Minibinder designs against Entamoeba eIF4E

A tryptophan on a helix, with aliphatic side chains and charged residues nearby, marked this site on Entamoeba eukaryotic translation initiation factor 4E (eIF4E), the mRNA cap-binding protein. The starting binder had 66 residues. All structures and binding outcomes here were computer predictions, and none was measured.

Target: MEPTTPSTSLESQHLLLNKWTYWFDSNKYESQSRDNLSSLEELYTFSTVEQFWGLYDGLEKATSFPKGSDCYYMKFGVTPNTTSYEKGGKLRFGVPLAKAECIWKNLILMCIGENFENSEFLVGVELSIRSDAKFNIYFNYWDDNFRSLVSEIKEYVEISPKTSFKFFPEVGRIIEIN

Starting binder: MEGLLKLIAGPNYPENEAAIREAIDRGDRERMLAVVREAVRDYPPKTQADILDFAEFIFRKAMARR

Structure prediction before any mutation:
């Protein structure tokens, strides 16, 4: 075994601000278990820009997955659909499938780049392939002042300013944000 | 912006990030894309294309704020 030495010829990896995990759920067992996450797969945990691009390059286009599939990028330690935050929730919007790939890419990059107001409260993003593309953005904390974040998201991911968002708090009533 | 620039700066991150930021500050789209293209030239072609798309996105957003 060769001793470890620094080398300028080795590719140095650049840390992201946080560690993330990519999850995939085919929902192929949906009718077999109501409370079971048996089809949910924890696929890859990454903490560097290089690891992210390596993962991203190896994945097929999200819109090529079967209808019913869910894709997630979650902060490390946060499990989709089972981790809950009393003061948090999820923000949801939908777009036509034809636009989903571009919007998904932009949302992922905004998410892991963490370059938006109140980014510390975001814990994950999800794309769900249905008759349209559904996006969920997961928060461990939500405040009414975050309504302006919806406008920032619309601008960054390049969707219509008229796109309707809904916030699903863990506790309380669904809030429509236009 | 720092988190976003890391994603497009390639393996020579500190120097490339500074050059990208300078080009964005000057509104020089062609210079910014040239720096990014060189910075990521050793990545797989699909990854290079995705990074260049995102670099253009970042430039557009920076210009919209001016």

Each design was compared with the template, the best binder up to that point. Mutations always refer to the binder.

Design 1. Under G10S and F54W, the predicted interface became weaker. The binder's loop residue G10 had grazed target H14, and its F54, in helix 4, had rested against target L109. The mutant could not be placed reliably, so neither mutation could be singled out. Both were dropped.

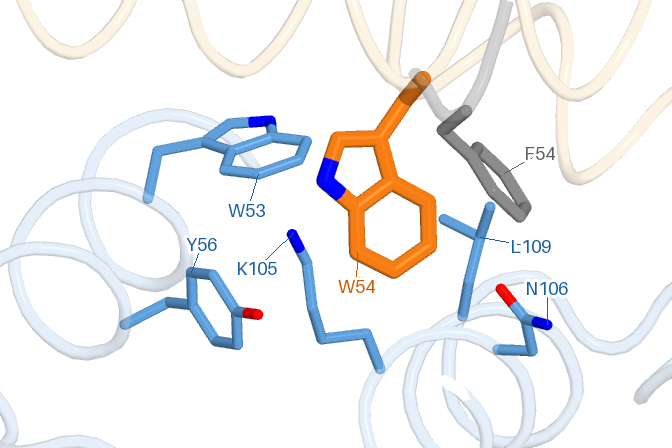
F54W near target W53, K105, N106 and L109, with the old side chain gray, the new one orange and target residues blue. Throughout, dashed lines are the polar contacts of just the one model drawn; the discussion ignores those that don't recur across predictions.

Design 2. With K61N introduced in helix 4, predicted affinity held about steady. Asparagine kept the hydrogen bond to the backbone of target E155 but gave up the lysine's contact with target Y156 and salt bridge to E158. Those interactions apparently added little. The template stayed as it was.

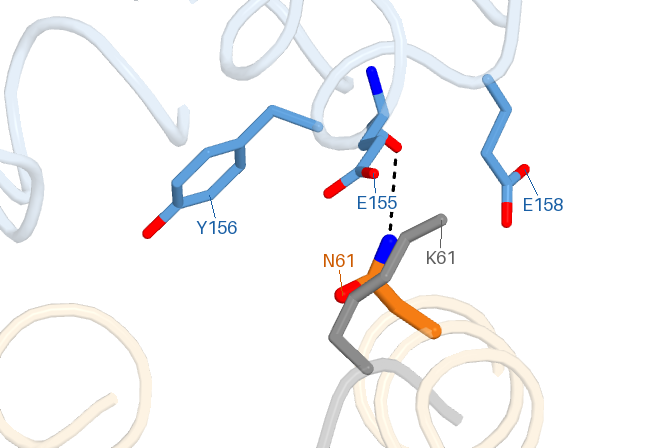
K61N near target E155, Y156 and E158.

Design 3. Bearing L7W in helix 1, the binder was predicted to bind less strongly. The leucine had nestled against target V49 and I112, with a backbone hydrogen bond to target W53. No dependable pose emerged for the mutant, perhaps because an indole was too bulky there, and leucine was retained.

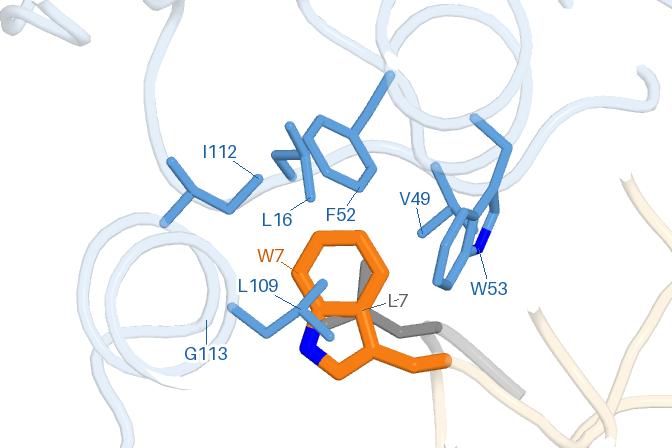
L7W among target V49, W53, L109 and I112.

Design 4. Under L7M, the predicted interface was neither clearly stronger nor weaker. Methionine kept the target V49 contact and the hydrogen bond, trading I112 for the rings of target F52 and W53. A flexible aliphatic chain seemed to fit about as well as leucine. Despite added contacts from binder T47 and K61, the template was unchanged.

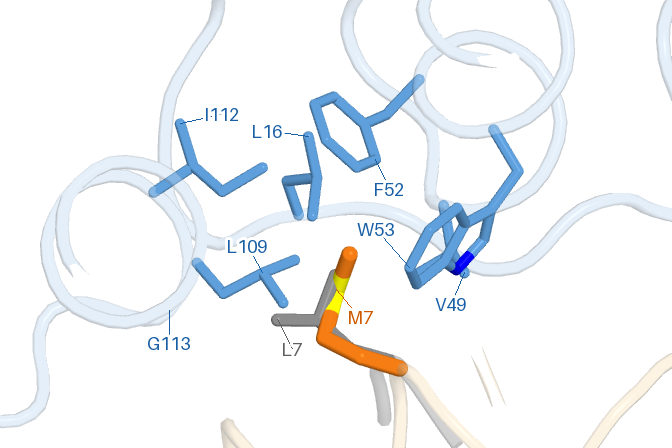
L7M among target V49, F52, W53 and I112.

Design 5. With K6W introduced in helix 1, predicted affinity rose. The lysine had hydrogen-bonded to the backbone of target L15, whereas tryptophan lay against target L16 and V49. Covering these nonpolar side chains probably outweighed the lost bond. Other contacts rearranged too: binder M1 left target N115 for Y156, and binder L4 reached target G113. This became the template.

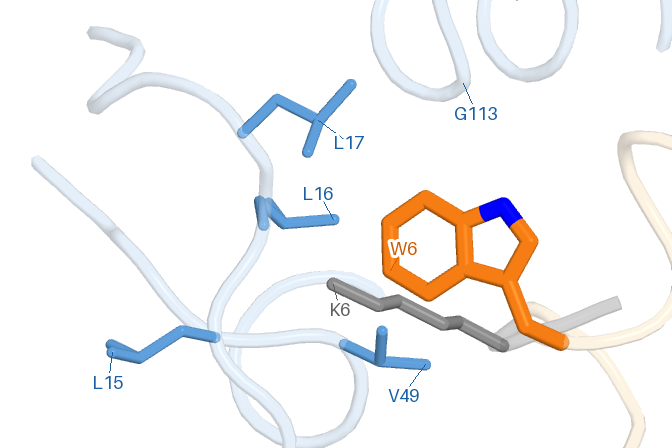
K6W near target L15, L16 and V49.

Design 6. Bearing L4I in helix 1, the binder was predicted to bind far less strongly, and its placement became uncertain. The leucine had fitted against target G113 and Y156. Isoleucine is equally hydrophobic but branches nearer the backbone, so shape probably mattered here. The mutation was discarded.

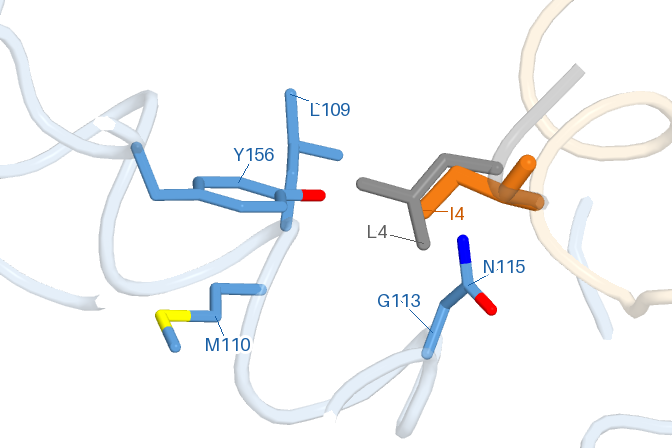
L4I near target G113, N115 and Y156.

Design 7. Under Y43K, the predicted interface became much weaker, with no trustworthy pose. This loop tyrosine had only brushed target E50. A lysine might have paired with that acid, and so faint an original contact did not explain the loss. Tyrosine stayed.

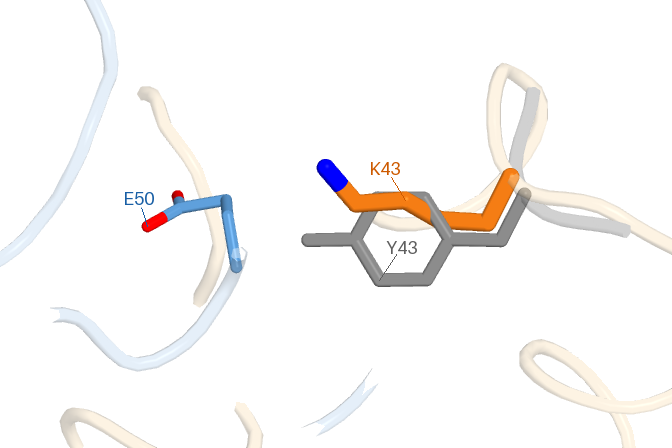
Y43K beside target E50.

Design 8. With F54Y introduced in helix 4, predicted affinity rose sharply. Tyrosine preserved the phenylalanine's contact with target L109 and also reached N106. A ring with a polar tip plausibly suited this boundary between a hydrocarbon and an amide, although no new hydrogen bond was seen. This became the template.

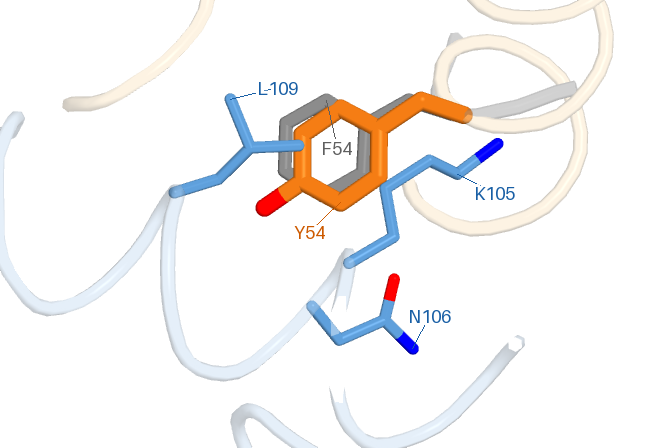
F54Y near target K105, N106 and L109.

Design 9. Bearing G10Y and T47F, the binder was predicted to bind much less strongly. Its G10 had made a backbone hydrogen bond to target H14, while its T47, in helix 4, had touched target W53 and hydrogen-bonded to D57. In a shifted pose, the new tyrosine met target V49, E50 and W53, and the phenylalanine met target N106, L109, M110 and Y156. These contacts apparently could not replace the original arrangement. Neither mutation was kept.

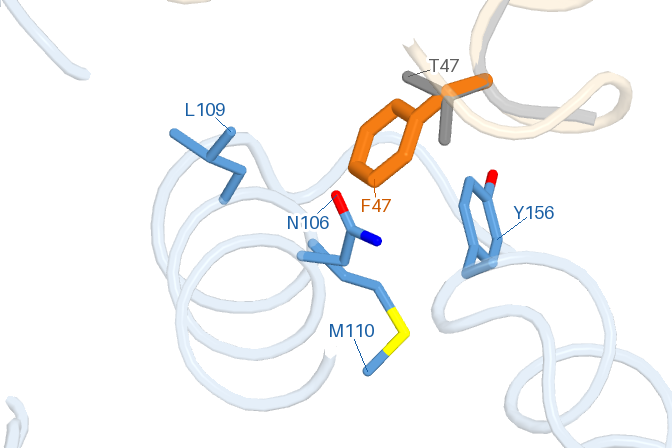
T47F near target N106, L109, M110 and Y156, with the old binder laid onto the new pose.

Design 10. Under P44T and D50G, the predicted interface became stronger. The loop proline had lacked a stable contact, whereas threonine hydrogen-bonded to target D57 through backbone and side chain. In helix 4, glycine removed a carboxylate close to that same aspartate, though a backbone hydrogen bond to target K105 was lost. Binder Y43 now met target W53, and binder K46 bonded to the backbone of target Y56 and L59. New bonds, relieved repulsion or both may have helped, and the pair entered the template together.

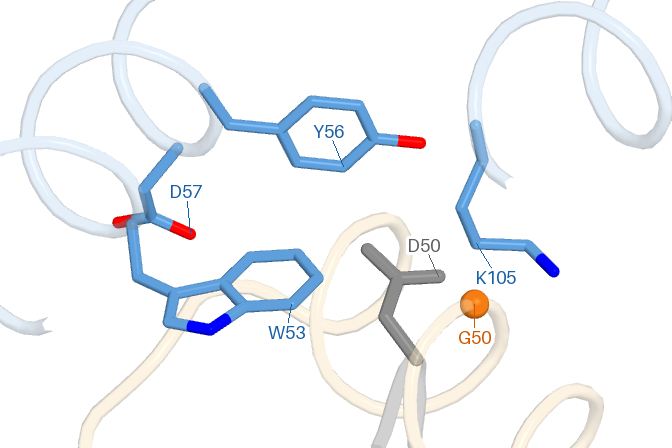
D50G near target W53, Y56, D57 and K105.

Design 11. With L4Q and Y43F introduced, predicted affinity fell steeply. Glutamine kept the leucine's contact with target N115 but lost G113 and Y156. Phenylalanine maintained the tyrosine's contacts with target W53 and D57 and added P6. The lost packing pointed to position 4, as in design 6, but the missing tyrosine hydroxyl could also have mattered. Both were dropped.

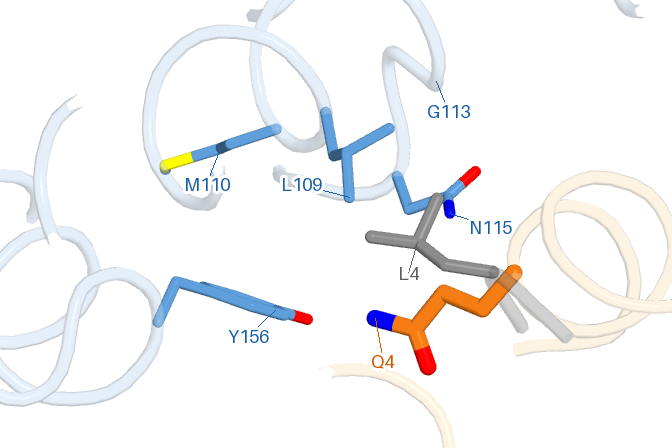
L4Q near target G113, N115 and Y156.

Design 12. Bearing K46E in helix 4, the binder was predicted to bind far more weakly and had no reliable placement. The lysine had lain along target K61 and hydrogen-bonded to the backbone of target Y56 and L59. Glutamate cannot donate such bonds and was probably also repelled by the acidic residues nearby. Lysine was retained.

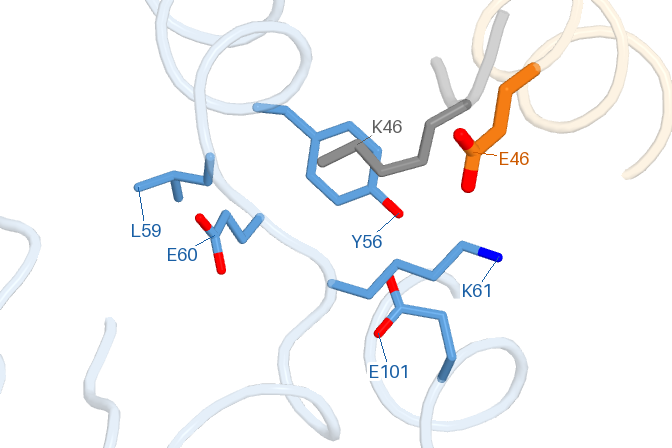
K46E near target Y56, L59, E60, K61 and E101.

Design 13. Under Y43T and T47V, the predicted interface became much weaker and the pose moved. Threonine at 43 lost the tyrosine's hold on target W53 and D57. Valine at 47 still touched both, but lost target Y56 and, lacking a hydroxyl, the hydrogen bond to D57. Either mutation could have loosened this region, and neither was adopted.

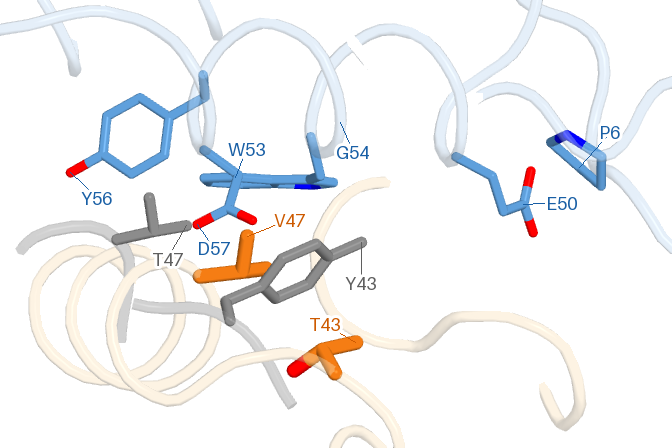
T47V and Y43T near target W53, Y56 and D57.

Design 14. With I51L introduced in helix 4, predicted affinity dropped greatly. Both isomers touched target W53, but binder M1 and L4 lost contacts around target G113, N115 and Y156, and binder D53 came close to the like-charged target E158. Isoleucine's shape may have helped seat the whole binder, and it stayed.

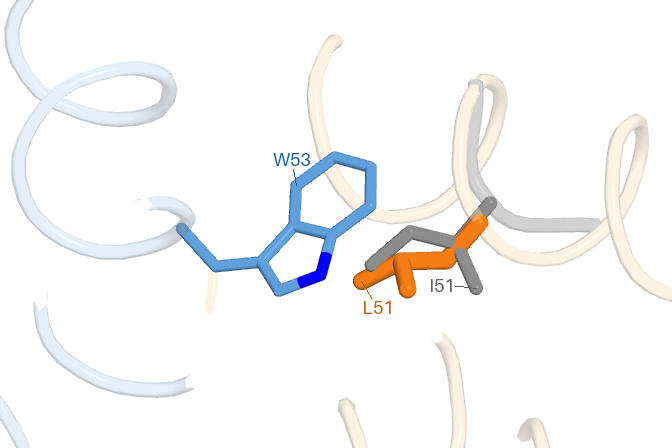
I51L beside target W53.

Design 15. Bearing L7M and I51A, the binder was predicted to bind much less strongly. Methionine exchanged target V49 and L109 for I112, while alanine scarcely reached target W53. Binder M1, L4 and Y54 also lost contacts. Because L7M had been tolerated on an earlier template, lost bulk at 51 was the likelier cause. Both were discarded.

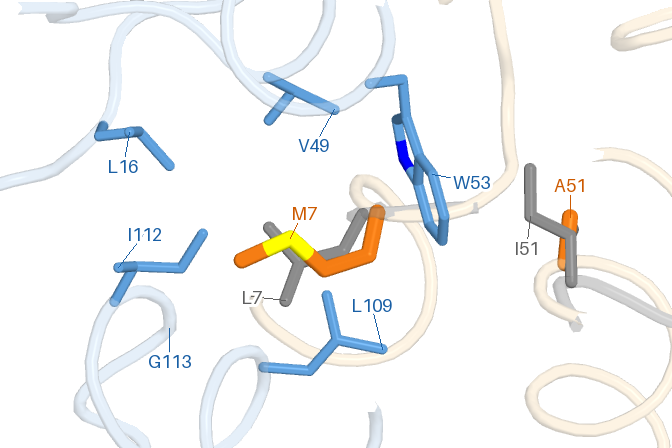
L7M and I51A near target V49, W53, L109 and I112.

Design 16. Under F57P, the predicted interface became far weaker. The phenylalanine had leaned on target Y156 and E158, and proline reached only E158. It removed an aromatic contact and probably strained helix 4. Renewed bonds from binder K61 to target E155 and E158 did not compensate, so phenylalanine stayed.

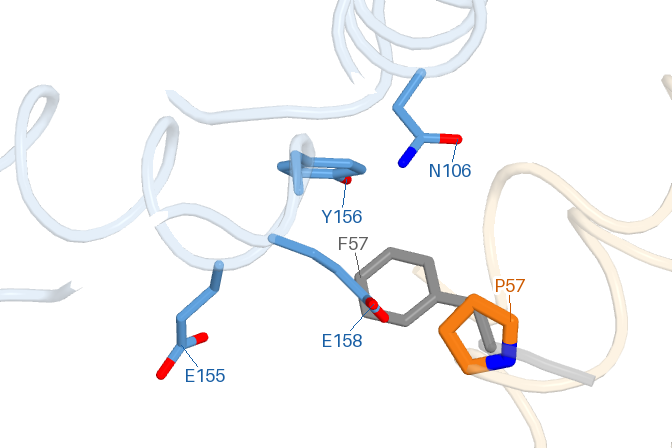
F57P near target E155, Y156 and E158.

Design 17. With P11T and D42S introduced in the loops, predicted affinity fell sharply. Binder P11 had only skimmed target S12 and H14, and neither D42 nor the replacements made lasting contact. Yet the pose shifted, and binder M1, Y13 and Y54 lost contacts. Local contacts did not explain this, though altered loop shape might have. Both mutations were dropped.

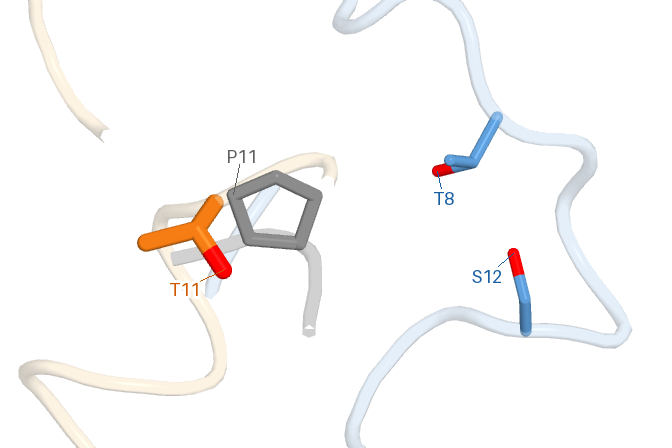
P11T near target T8 and S12.

Design 10 was the best overall, carrying K6W, P44T, D50G and F54Y. It had a confidently modelled interface and was predicted to bind far better than the starting binder.

Final binder: MEGLLWLIAGPNYPENEAAIREAIDRGDRERMLAVVREAVRDYTPKTQAGILDYAEFIFRKAMARR

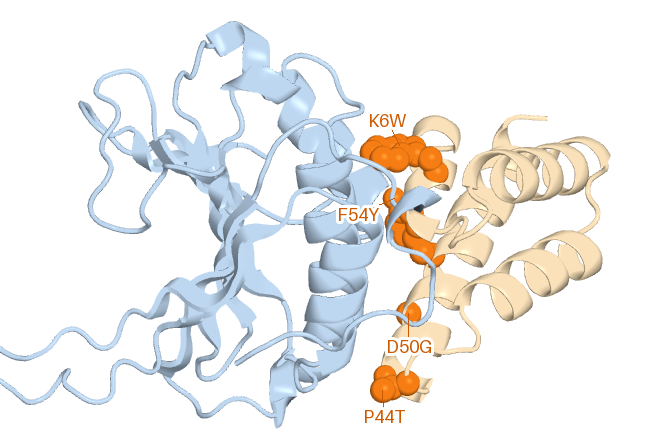
The final complex, with the target pale blue, the binder pale orange and side chains that differ from the start as orange spheres.

The predictions favored a nonpolar core fitted closely around target W53, V49 and L109, with isoleucine at binder position 51 and leucine at 7, where methionine was tolerated on the starting template. Around that core they favored binder L4 against target G113 and Y156, W6 over target L16 and V49, Y54 across target N106 and L109, and F57 against target Y156. At the edge near target D57, they favored binder Y43, hydroxyls at 44 and 47, lysine at 46 and glycine in place of the acid at 50, although the effects at 44 and 50 were never separated. Binder D53 and R60 formed salt bridges with target K105 and E158 but went untested, while the one from binder K61 appeared dispensable.

The predictions argued against tryptophan at binder position 7, lysine at 43, an acid at 46, proline at 57 and even swaps between leucine and isoleucine at 4 or 51. They also favored caution at binder loop positions 10, 11 and 42, where every design carrying a mutation fared worse, though none of those mutations was tried alone.